Designing an antibody against the F subunit of a bacterial vacuolar ATPase

The surface this antibody covers is part helix and part loop, with charged side chains scattered among hydrophobic ones. It belongs to the F subunit of a bacterial vacuolar H+-transporting two-sector ATPase. Every structure and binding effect here is a computed estimate that experiments would have to confirm.

Target sequence: MDFYVIGDEHMVLGFGLVGIPGTIVSSGDQMLDEIKSVIEKNVKIIMVNERIADSVRDKIETMILKMDFPLVIEIPDRNGPLPDRKSLRELLKSSIGFSL

Starting antibody variable domains: VH: EVQLQESGPSLVKPSQTLSLTCSVTGDALSGYAISWIRKFPGNKLEYMGYINFIGKTGYHPSLKSRISITRDTSKNQYYLQLNSVTTEDTATYYCARGGLTYWGQGTSVTVSS VL: DIVLTQSPATLSVTPGDSVSLSCRASQSIDDFLHWYQQKSHESPRLLIKYASQSVSGIPSRFSGSGSGTDFTLSINSVETEDFGMYFCQQSIGVLFTFGGGTKLEIK

The predicted pose of the binder on its target:
Amino acid sequence: MDFYVIGDEHMVLGFGLVGIPGTIVSSGDQMLDEIKSVIEKNVKIIMVNERIADSVRDKIETMILKMDFPLVIEIPDRNGPLPDRKSLRELLKSSIGFSL
Amino acid sequence: EVQLQESGPSLVKPSQTLSLTCSVTGDALSGYAISWIRKFPGNKLEYMGYINFIGKTGYHPSLKSRISITRDTSKNQYYLQLNSVTTEDTATYYCARGGLTYWGQGTSVTVSS
Amino acid sequence: DIVLTQSPATLSVTPGDSVSLSCRASQSIDDFLHWYQQKSHESPRLLIKYASQSVSGIPSRFSGSGSGTDFTLSINSVETEDFGMYFCQQSIGVLFTFGGGTKLEIK
């Protein structure tokens, strides 16, 4: 199962330490453009920075509502780098209600 | 490769219910987001509605009283039901997935006495 | 409802001509606009996504532009295989809508 991160530098570099690829963005519009690009890469789960996603949340939800993949989950700023797979499992469980 | 195929009757009488099936083959996903679209004589397309990968539906307001989209994920089949049809429901019906990226072949339905 | 208005309704051209097809939205849809080609007896084929993004397997003579409410599909040097119907479709709303179509036909 493939993961991808779209967020600030801290988040992207943090997830990079556990082998999860990502793109650094600084605005909601940049995030939307990157989601469009990442969908083409057969990614199953996109993790997005919650603060950056806030201004475009409705557009993200509309974009994924009728797609087979990916799931998009929001990661709060305070969650920094994700250090292990137990943490990823817990985030996925808490985010399963995103848009659903 | 995932493929979509519509099936059902080609002729339906007015006031009857149109029932179509979209069969999804070629992959083992437990559920897809499927949309139904129809093309009228005269080349007009109408988005009819969807069922998303968790089974939530949404319908075109003009059809909302007559349409039902359902599924059986164990069979990878998705169903369109349109009640109380009239000759104005004569169209080619398509199912599509991936935000309308992948379309079935379409099935032609005529509503006539 | 987000209404998409396509113009012209019919466009007659000679192979080798370059053409532009217009799609106008009744409200801003950002770049959530997609273009489809449909030939006789075929299913619609996605040509351009998100106003201007290329689609794998689509000839480079097809390009798209626009944002907000005004969108254009351009076909550089039309080929005989390009004749048929062209539709725009918006994906910003929960329910998608289509334009009325433009028929591209041989002069």

Numbering is sequential along each chain. Antibody residues are marked heavy or light, and all others belong to the target.

At the start, the heavy chain gathers around the target loop from Lys66 to Phe69, with heavy Arg97 forming a salt bridge to Asp68. The light chain also reaches the helices, pairing light Asp30 with Lys59, light Asp31 with Lys36 and light Lys49 with Glu40. Each round is compared with the baseline, the best design so far, and its substitutions are kept only if it improves on that design.

What happens if we change heavy isoleucine 54 to alanine, light serine 91 to alanine and light glycine 93 to aspartate?

Prediction: the modelled interface deteriorates sharply. Heavy Ile54, in CDR-H2, originally packs against Leu100, while both CDR-L3 residues only graze the target. The variant has no reliable docking arrangement, so we cannot trace the damage to any one substitution.

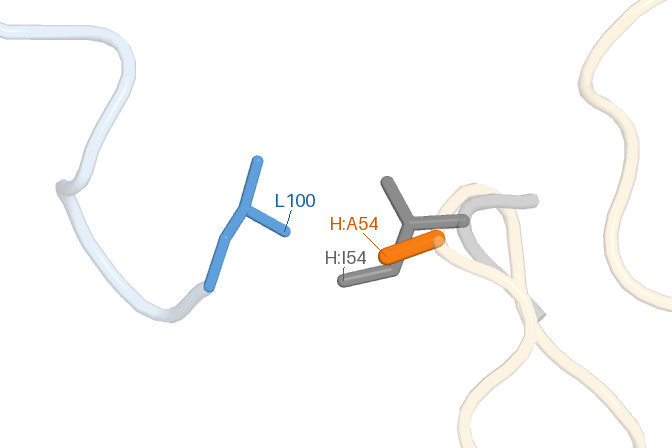
Heavy isoleucine 54 to alanine near Leu100, overlaid on the earlier pose, with the old side chain gray, the new one orange and target residues blue. Throughout, dashed lines are the polar contacts of just the one model drawn; some don't hold up in repeat predictions, and the text doesn't count them.

Within CDR-L3, how about light isoleucine 92 to phenylalanine and light phenylalanine 96 to aspartate?

Prediction: the pair is predicted to be very harmful. Light Ile92 hardly reaches Thr62, but light Phe96 lies against Lys66, whose long hydrocarbon stem suits an aromatic neighbour. Losing that ring may matter, although the new pose is too uncertain to tell.

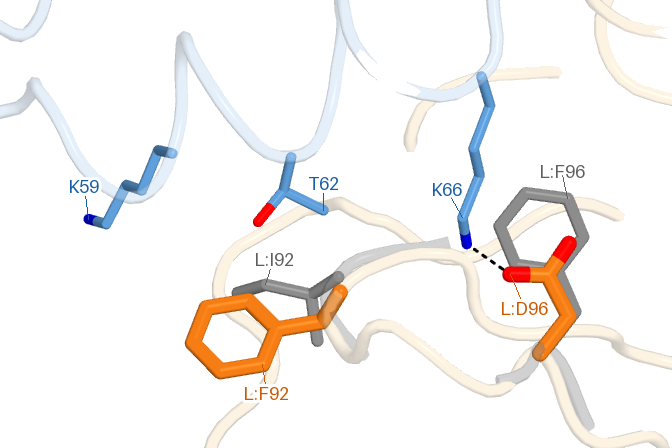
Light isoleucine 92 to phenylalanine and light phenylalanine 96 to aspartate, with Lys59, Thr62 and Lys66.

What follows from heavy phenylalanine 53 to lysine and heavy glycine 98 to asparagine?

Prediction: the modelled interface improves greatly, and this becomes the baseline. In CDR-H2, heavy Lys53 trades packing on Leu71 and Leu100 for a hydrogen bond to the Met67 backbone. In CDR-H3, where glycine only brushed the loop, heavy Asn98 packs against Met67 and Asp68 and bonds to the Asp68 backbone, as heavy Ala33 ceases to. Exposed loop backbone plausibly welcomes polar partners, though the credit is shared.

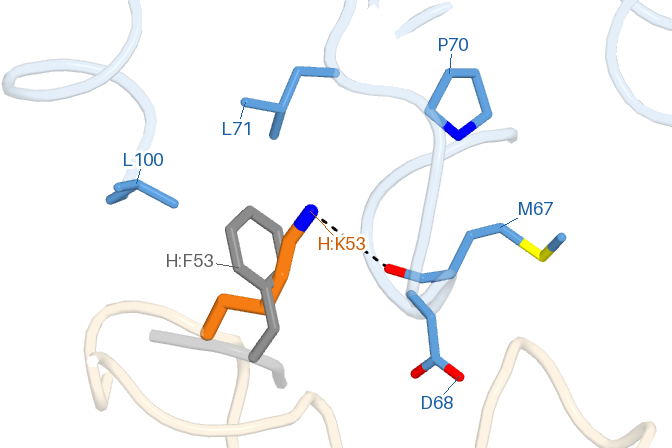
Heavy phenylalanine 53 to lysine, with Met67, Asp68, Leu71 and Leu100.

Suppose we combine light isoleucine 92 to histidine with light phenylalanine 96 to aspartate?

Prediction: this is predicted to be damaging. Light His92 stays at the fringe near Thr62, and light Asp96 replaces packing on Lys66 with a salt bridge. Both designs carrying this aspartate fare worse, suggesting that the lysine prefers a ring here, though light position 92 changes each time too.

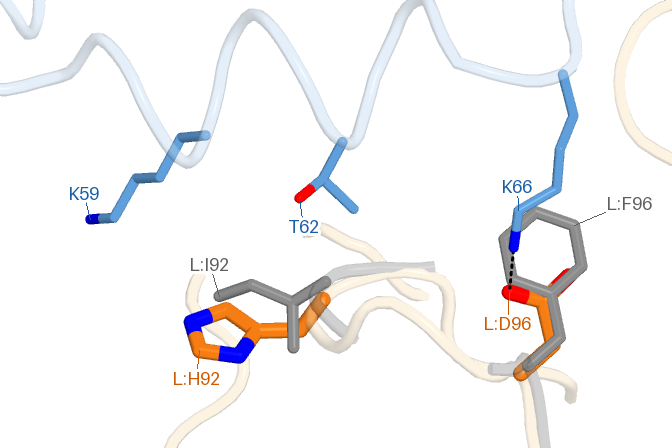
Light isoleucine 92 to histidine and light phenylalanine 96 to aspartate, beside Lys59, Thr62 and Lys66.

How do heavy alanine 33 to histidine and heavy isoleucine 54 to phenylalanine fare?

Prediction: the modelled interface deteriorates. Heavy His33, in CDR-H1, keeps the Lys66 contact and bonds to the Leu65 backbone, while heavy Phe54 settles against Leu65. However, heavy Tyr47 loses its packing on Lys66, and heavy Tyr50 on both Leu65 and Lys66. The larger newcomers seem to displace useful contacts.

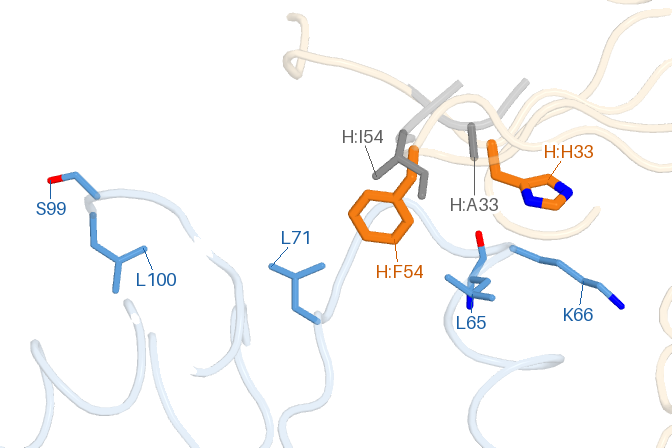
Heavy alanine 33 to histidine and heavy isoleucine 54 to phenylalanine, with Leu65, Lys66 and Leu100.

What of heavy tyrosine 102 to phenylalanine together with light aspartate 30 to lysine?

Prediction: they are predicted to be strongly harmful. Heavy position 102, in CDR-H3, has no lasting target contact either way. In CDR-L1, light Lys30 forfeits the salt bridge to Lys59 and puts a positive charge near a positive charge, making it the likelier cause.

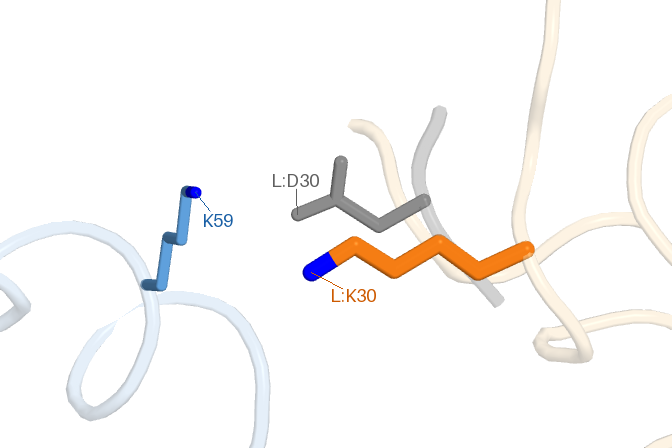
Light aspartate 30 to lysine, with Lys59.

And heavy isoleucine 54 to arginine with light aspartate 30 to glutamate?

Prediction: the modelled interface gets worse. Heavy Arg54 skims Ser99 instead of Leu100. Light Glu30 keeps the Lys59 salt bridge and adds packing there, while light Phe32 loses its own contact with that lysine. These small shifts do not clearly explain the decline.

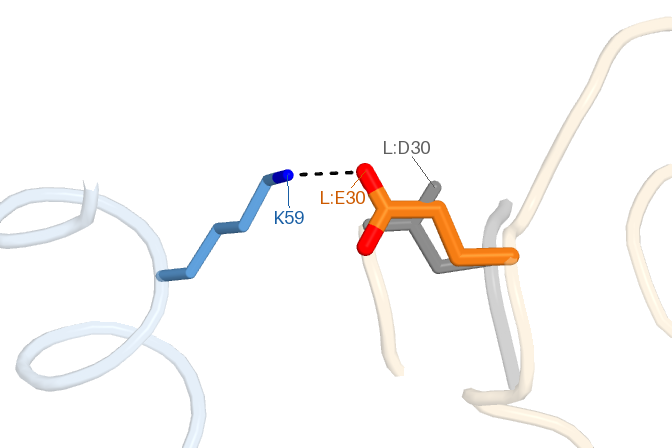
Light aspartate 30 to glutamate, with Lys59.

What do we get from heavy tyrosine 50 to tryptophan, light phenylalanine 32 to isoleucine and light tyrosine 50 to lysine?

Prediction: the combination is predicted to be severely damaging. In the baseline, heavy Tyr50 (CDR-H2) covers Leu65 and Lys66, light Phe32 (CDR-L1) covers Lys59 and Met63, and light Tyr50 (CDR-L2) rests on Lys36. With all these rings replaced, no dependable pose emerges and the blame cannot be divided.

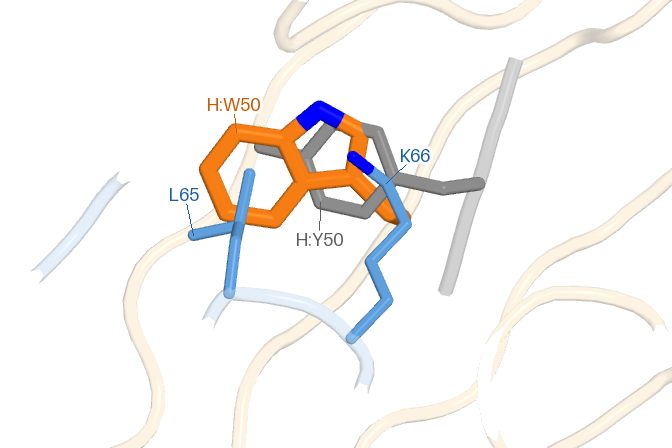
Heavy tyrosine 50 to tryptophan, with Leu65 and Lys66.

Where do heavy glycine 99 to alanine and light valine 94 to glutamate take us?

Prediction: they are predicted to be helpful, and both join the baseline. These CDR-H3 and CDR-L3 positions keep their backbone hydrogen bonds to Lys66, and a little packing is lost elsewhere, so contacts do not explain the gain. Alanine may steady its loop, and glutamate may suit the nearby positive charge, although no new salt bridge appears.

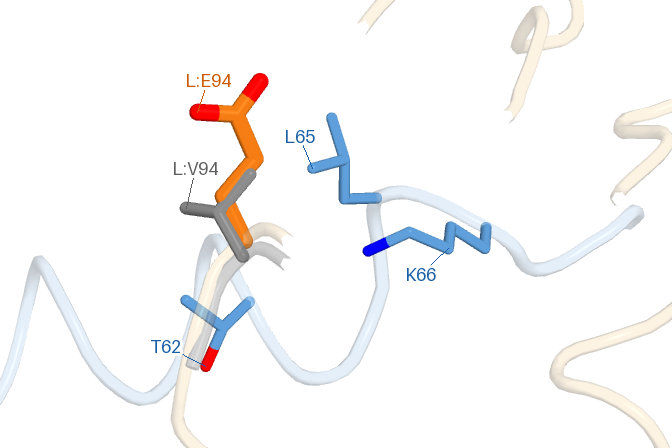
Light valine 94 to glutamate, with Thr62, Leu65 and Lys66.

What is the effect of heavy asparagine 52 to serine, light glutamine 53 to methionine and light leucine 95 to isoleucine?

Prediction: the modelled interface improves, and the baseline takes all three. Heavy Ser52, in CDR-H2, eases away from Leu65, and light Ile95, in CDR-L3, loses a faint touch on Lys66. In CDR-L2, light Met53 packs along Lys36 and Glu40, where glutamine scarcely reached. Heavy Asn98 also gains a backbone-to-backbone bond with Lys66. Either gain could contribute.

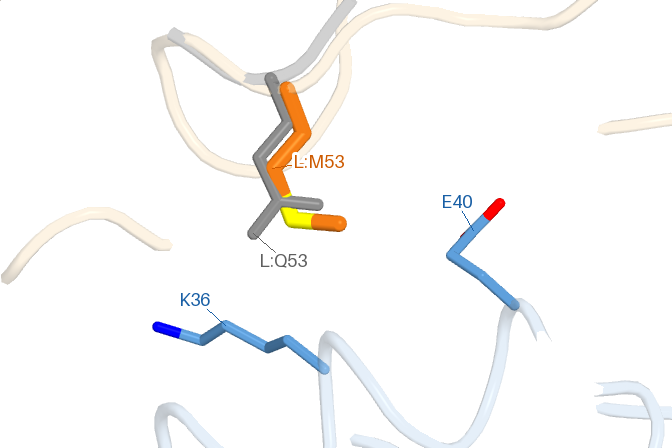
Light glutamine 53 to methionine, with Lys36 and Glu40.

How does the design respond to heavy lysine 53 to tyrosine and light tyrosine 50 to tryptophan?

Prediction: this pair is predicted to be harmful. Light Trp50 packs on Lys36 and Met63, as the baseline tyrosine now does. Heavy Tyr53 loses the bond to the Met67 backbone and finds no stable replacement, which is the more evident cost.

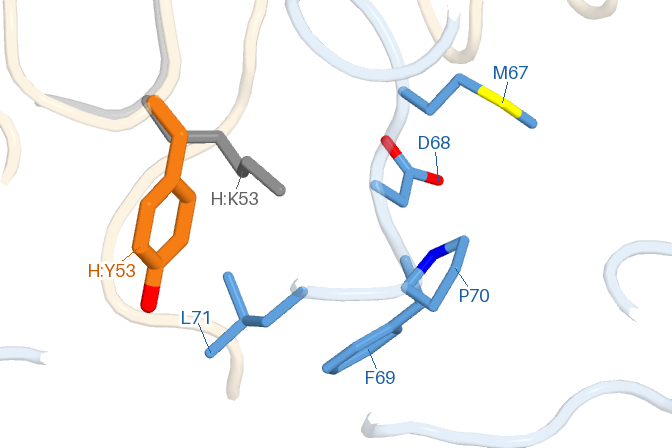
Heavy lysine 53 to tyrosine, with the stretch from Met67 to Leu71.

What if we make heavy serine 52 to phenylalanine and light tyrosine 50 to methionine?

Prediction: the modelled interface deteriorates. Heavy Phe52 gains packing on Leu65 and Lys66, but heavy Tyr50 loses Leu65, echoing the earlier enlargements nearby. Light Met50 holds Lys36 yet lets go of Met63, perhaps for want of a broad ring.

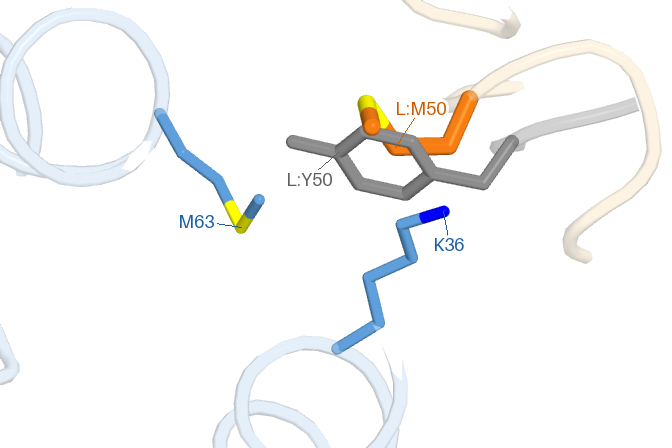
Light tyrosine 50 to methionine, with Lys36 and Met63.

What comes of heavy alanine 99 to tryptophan and light isoleucine 92 to asparagine?

Prediction: the result is predicted to be highly damaging. Heavy Trp99 retains its backbone bond to Lys66 and adds packing on Met67, but neighbouring heavy Asn98 loses its own Lys66 bond. Light Asn92 remains peripheral, near Lys59. The bulky ring may push CDR-H3 out of alignment.

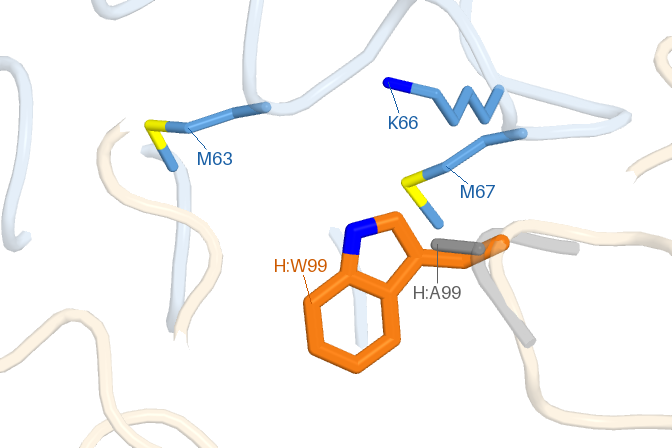
Heavy alanine 99 to tryptophan, with Met63, Lys66 and Met67.

How about heavy asparagine 98 to glycine and heavy alanine 99 to glycine?

Prediction: restoring these starting residues is predicted to be harmful. Heavy Gly99 still bonds to Lys66, but heavy Gly98 gives up the bonds to Lys66 and Asp68 and the packing on Asp68. This supports a role for the asparagine, though adjacent glycines may also loosen the loop.

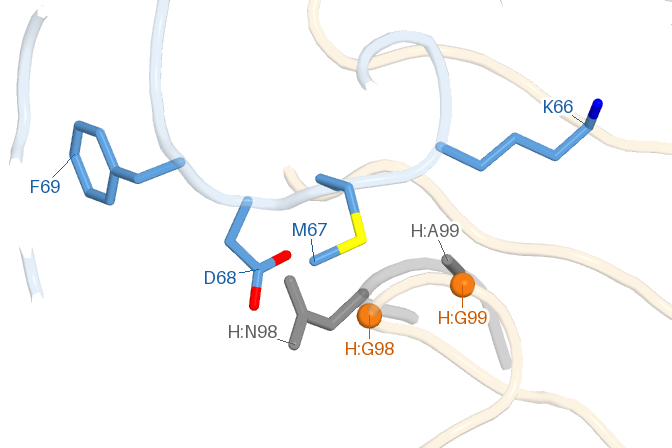
Heavy asparagine 98 to glycine and heavy alanine 99 to glycine, with Lys66, Met67 and Asp68.

What should we expect from heavy serine 35 to alanine and light phenylalanine 32 to histidine?

Prediction: the modelled interface deteriorates badly. Heavy position 35, in CDR-H1, loses only a glancing contact with Lys66. Light His32 abandons the baseline's packing on Lys59 and Met63 and just brushes Lys36, suggesting that a smaller, polar ring suits this patch poorly. Heavy Asn98 also loses its Lys66 bond, and new heavy-chain contacts do not compensate.

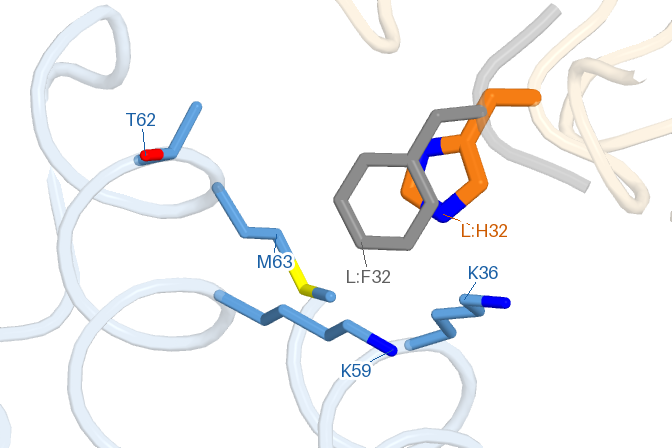
Light phenylalanine 32 to histidine, with Lys36, Lys59 and Met63.

How do light aspartate 31 to phenylalanine and light serine 91 to tyrosine play out?

Prediction: they are predicted to be very damaging. Light Phe31, in CDR-L1, removes a like-charge encounter with Asp33 and packs against Leu32, Asp33, Lys36 and Met63. Light Tyr91 packs on Met63 and bonds to its backbone. Yet the Lys36 salt bridge is gone, and that loss, or crowding around Met63, may outweigh the extra contact.

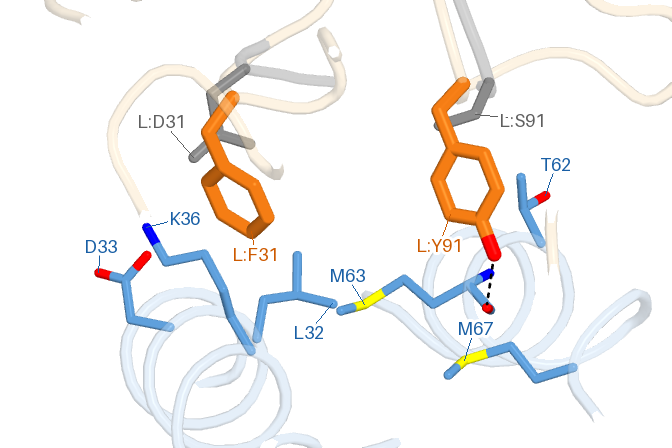
Light aspartate 31 to phenylalanine and light serine 91 to tyrosine, with Asp33, Lys36 and Met63.

What about heavy tyrosine 32 to asparagine and light tyrosine 50 to glutamate?

Prediction: the modelled interface worsens greatly. Heavy Asn32, in CDR-H1, hardly reaches Asp68, against which the tyrosine packed. Light Glu50 touches Lys36 without forming a salt bridge and loses Met63, while heavy Asn98 loses its Lys66 bond. Short polar side chains appear to be poor replacements for these rings.

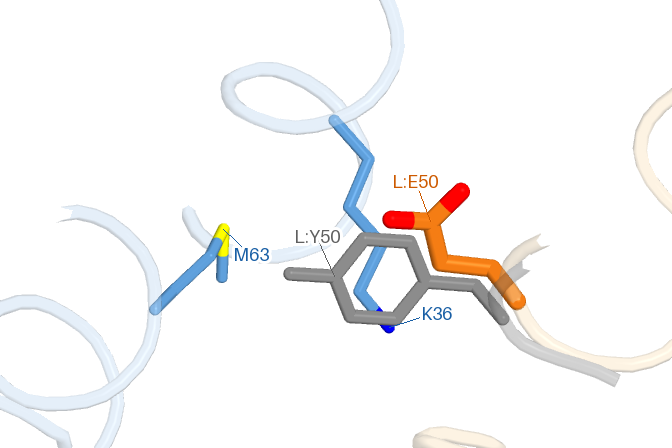
Light tyrosine 50 to glutamate, with Lys36 and Met63.

The best design overall is therefore the baseline from round ten, with a confidently modelled interface and a large predicted advantage over the start. It carries heavy Ser52, Lys53, Asn98 and Ala99, and light Met53, Glu94 and Ile95.

Final sequences: VH: EVQLQESGPSLVKPSQTLSLTCSVTGDALSGYAISWIRKFPGNKLEYMGYISKIGKTGYHPSLKSRISITRDTSKNQYYLQLNSVTTEDTATYYCARNALTYWGQGTSVTVSS VL: DIVLTQSPATLSVTPGDSVSLSCRASQSIDDFLHWYQQKSHESPRLLIKYASMSVSGIPSRFSGSGSGTDFTLSINSVETEDFGMYFCQQSIGEIFTFGGGTKLEIK

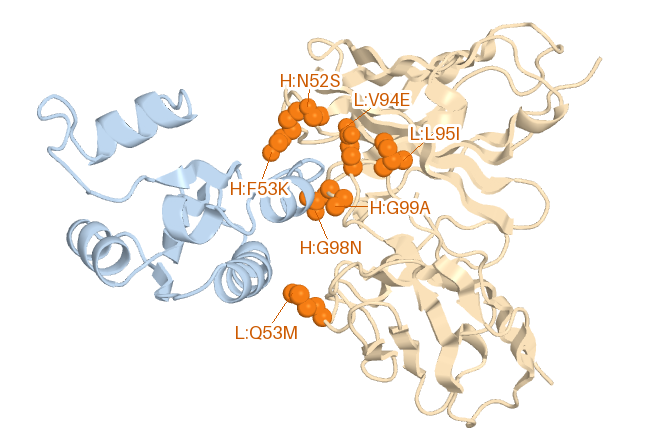
The final complex, with the target pale blue, the antibody pale orange and the side chains that differ from the start as orange spheres.

So what does this target want from a binder? Substitutions always came in groups, so preferences at single positions are inferences. Along the loop from Lys66 to Asp68, the predictions favor hydrogen bonds to the target backbone, made by heavy Lys53, heavy Asn98 and the main chains of heavy Ala99 and light Glu94. Heavy Arg97 supplies the countercharge for Asp68, and heavy Leu29 covers Phe69.

They also favor aromatic packing: heavy Tyr50 and light Phe96 around Lys66, heavy Tyr32 against Asp68, and light Phe32 and Tyr50 over Met63 and the neighbouring lysines. On the helices, they favor keeping light Asp30, Asp31 and Lys49 opposite Lys59, Lys36 and Glu40, with light Met53 lying along the latter two.

The predictions argue against a positive charge facing Lys59, against trading those aromatic residues for smaller or charged ones, and against bulk at heavy positions 33, 52, 54 and 99 or light positions 31 and 91. On this surface, added contacts repeatedly fail to pay for the ones they displace.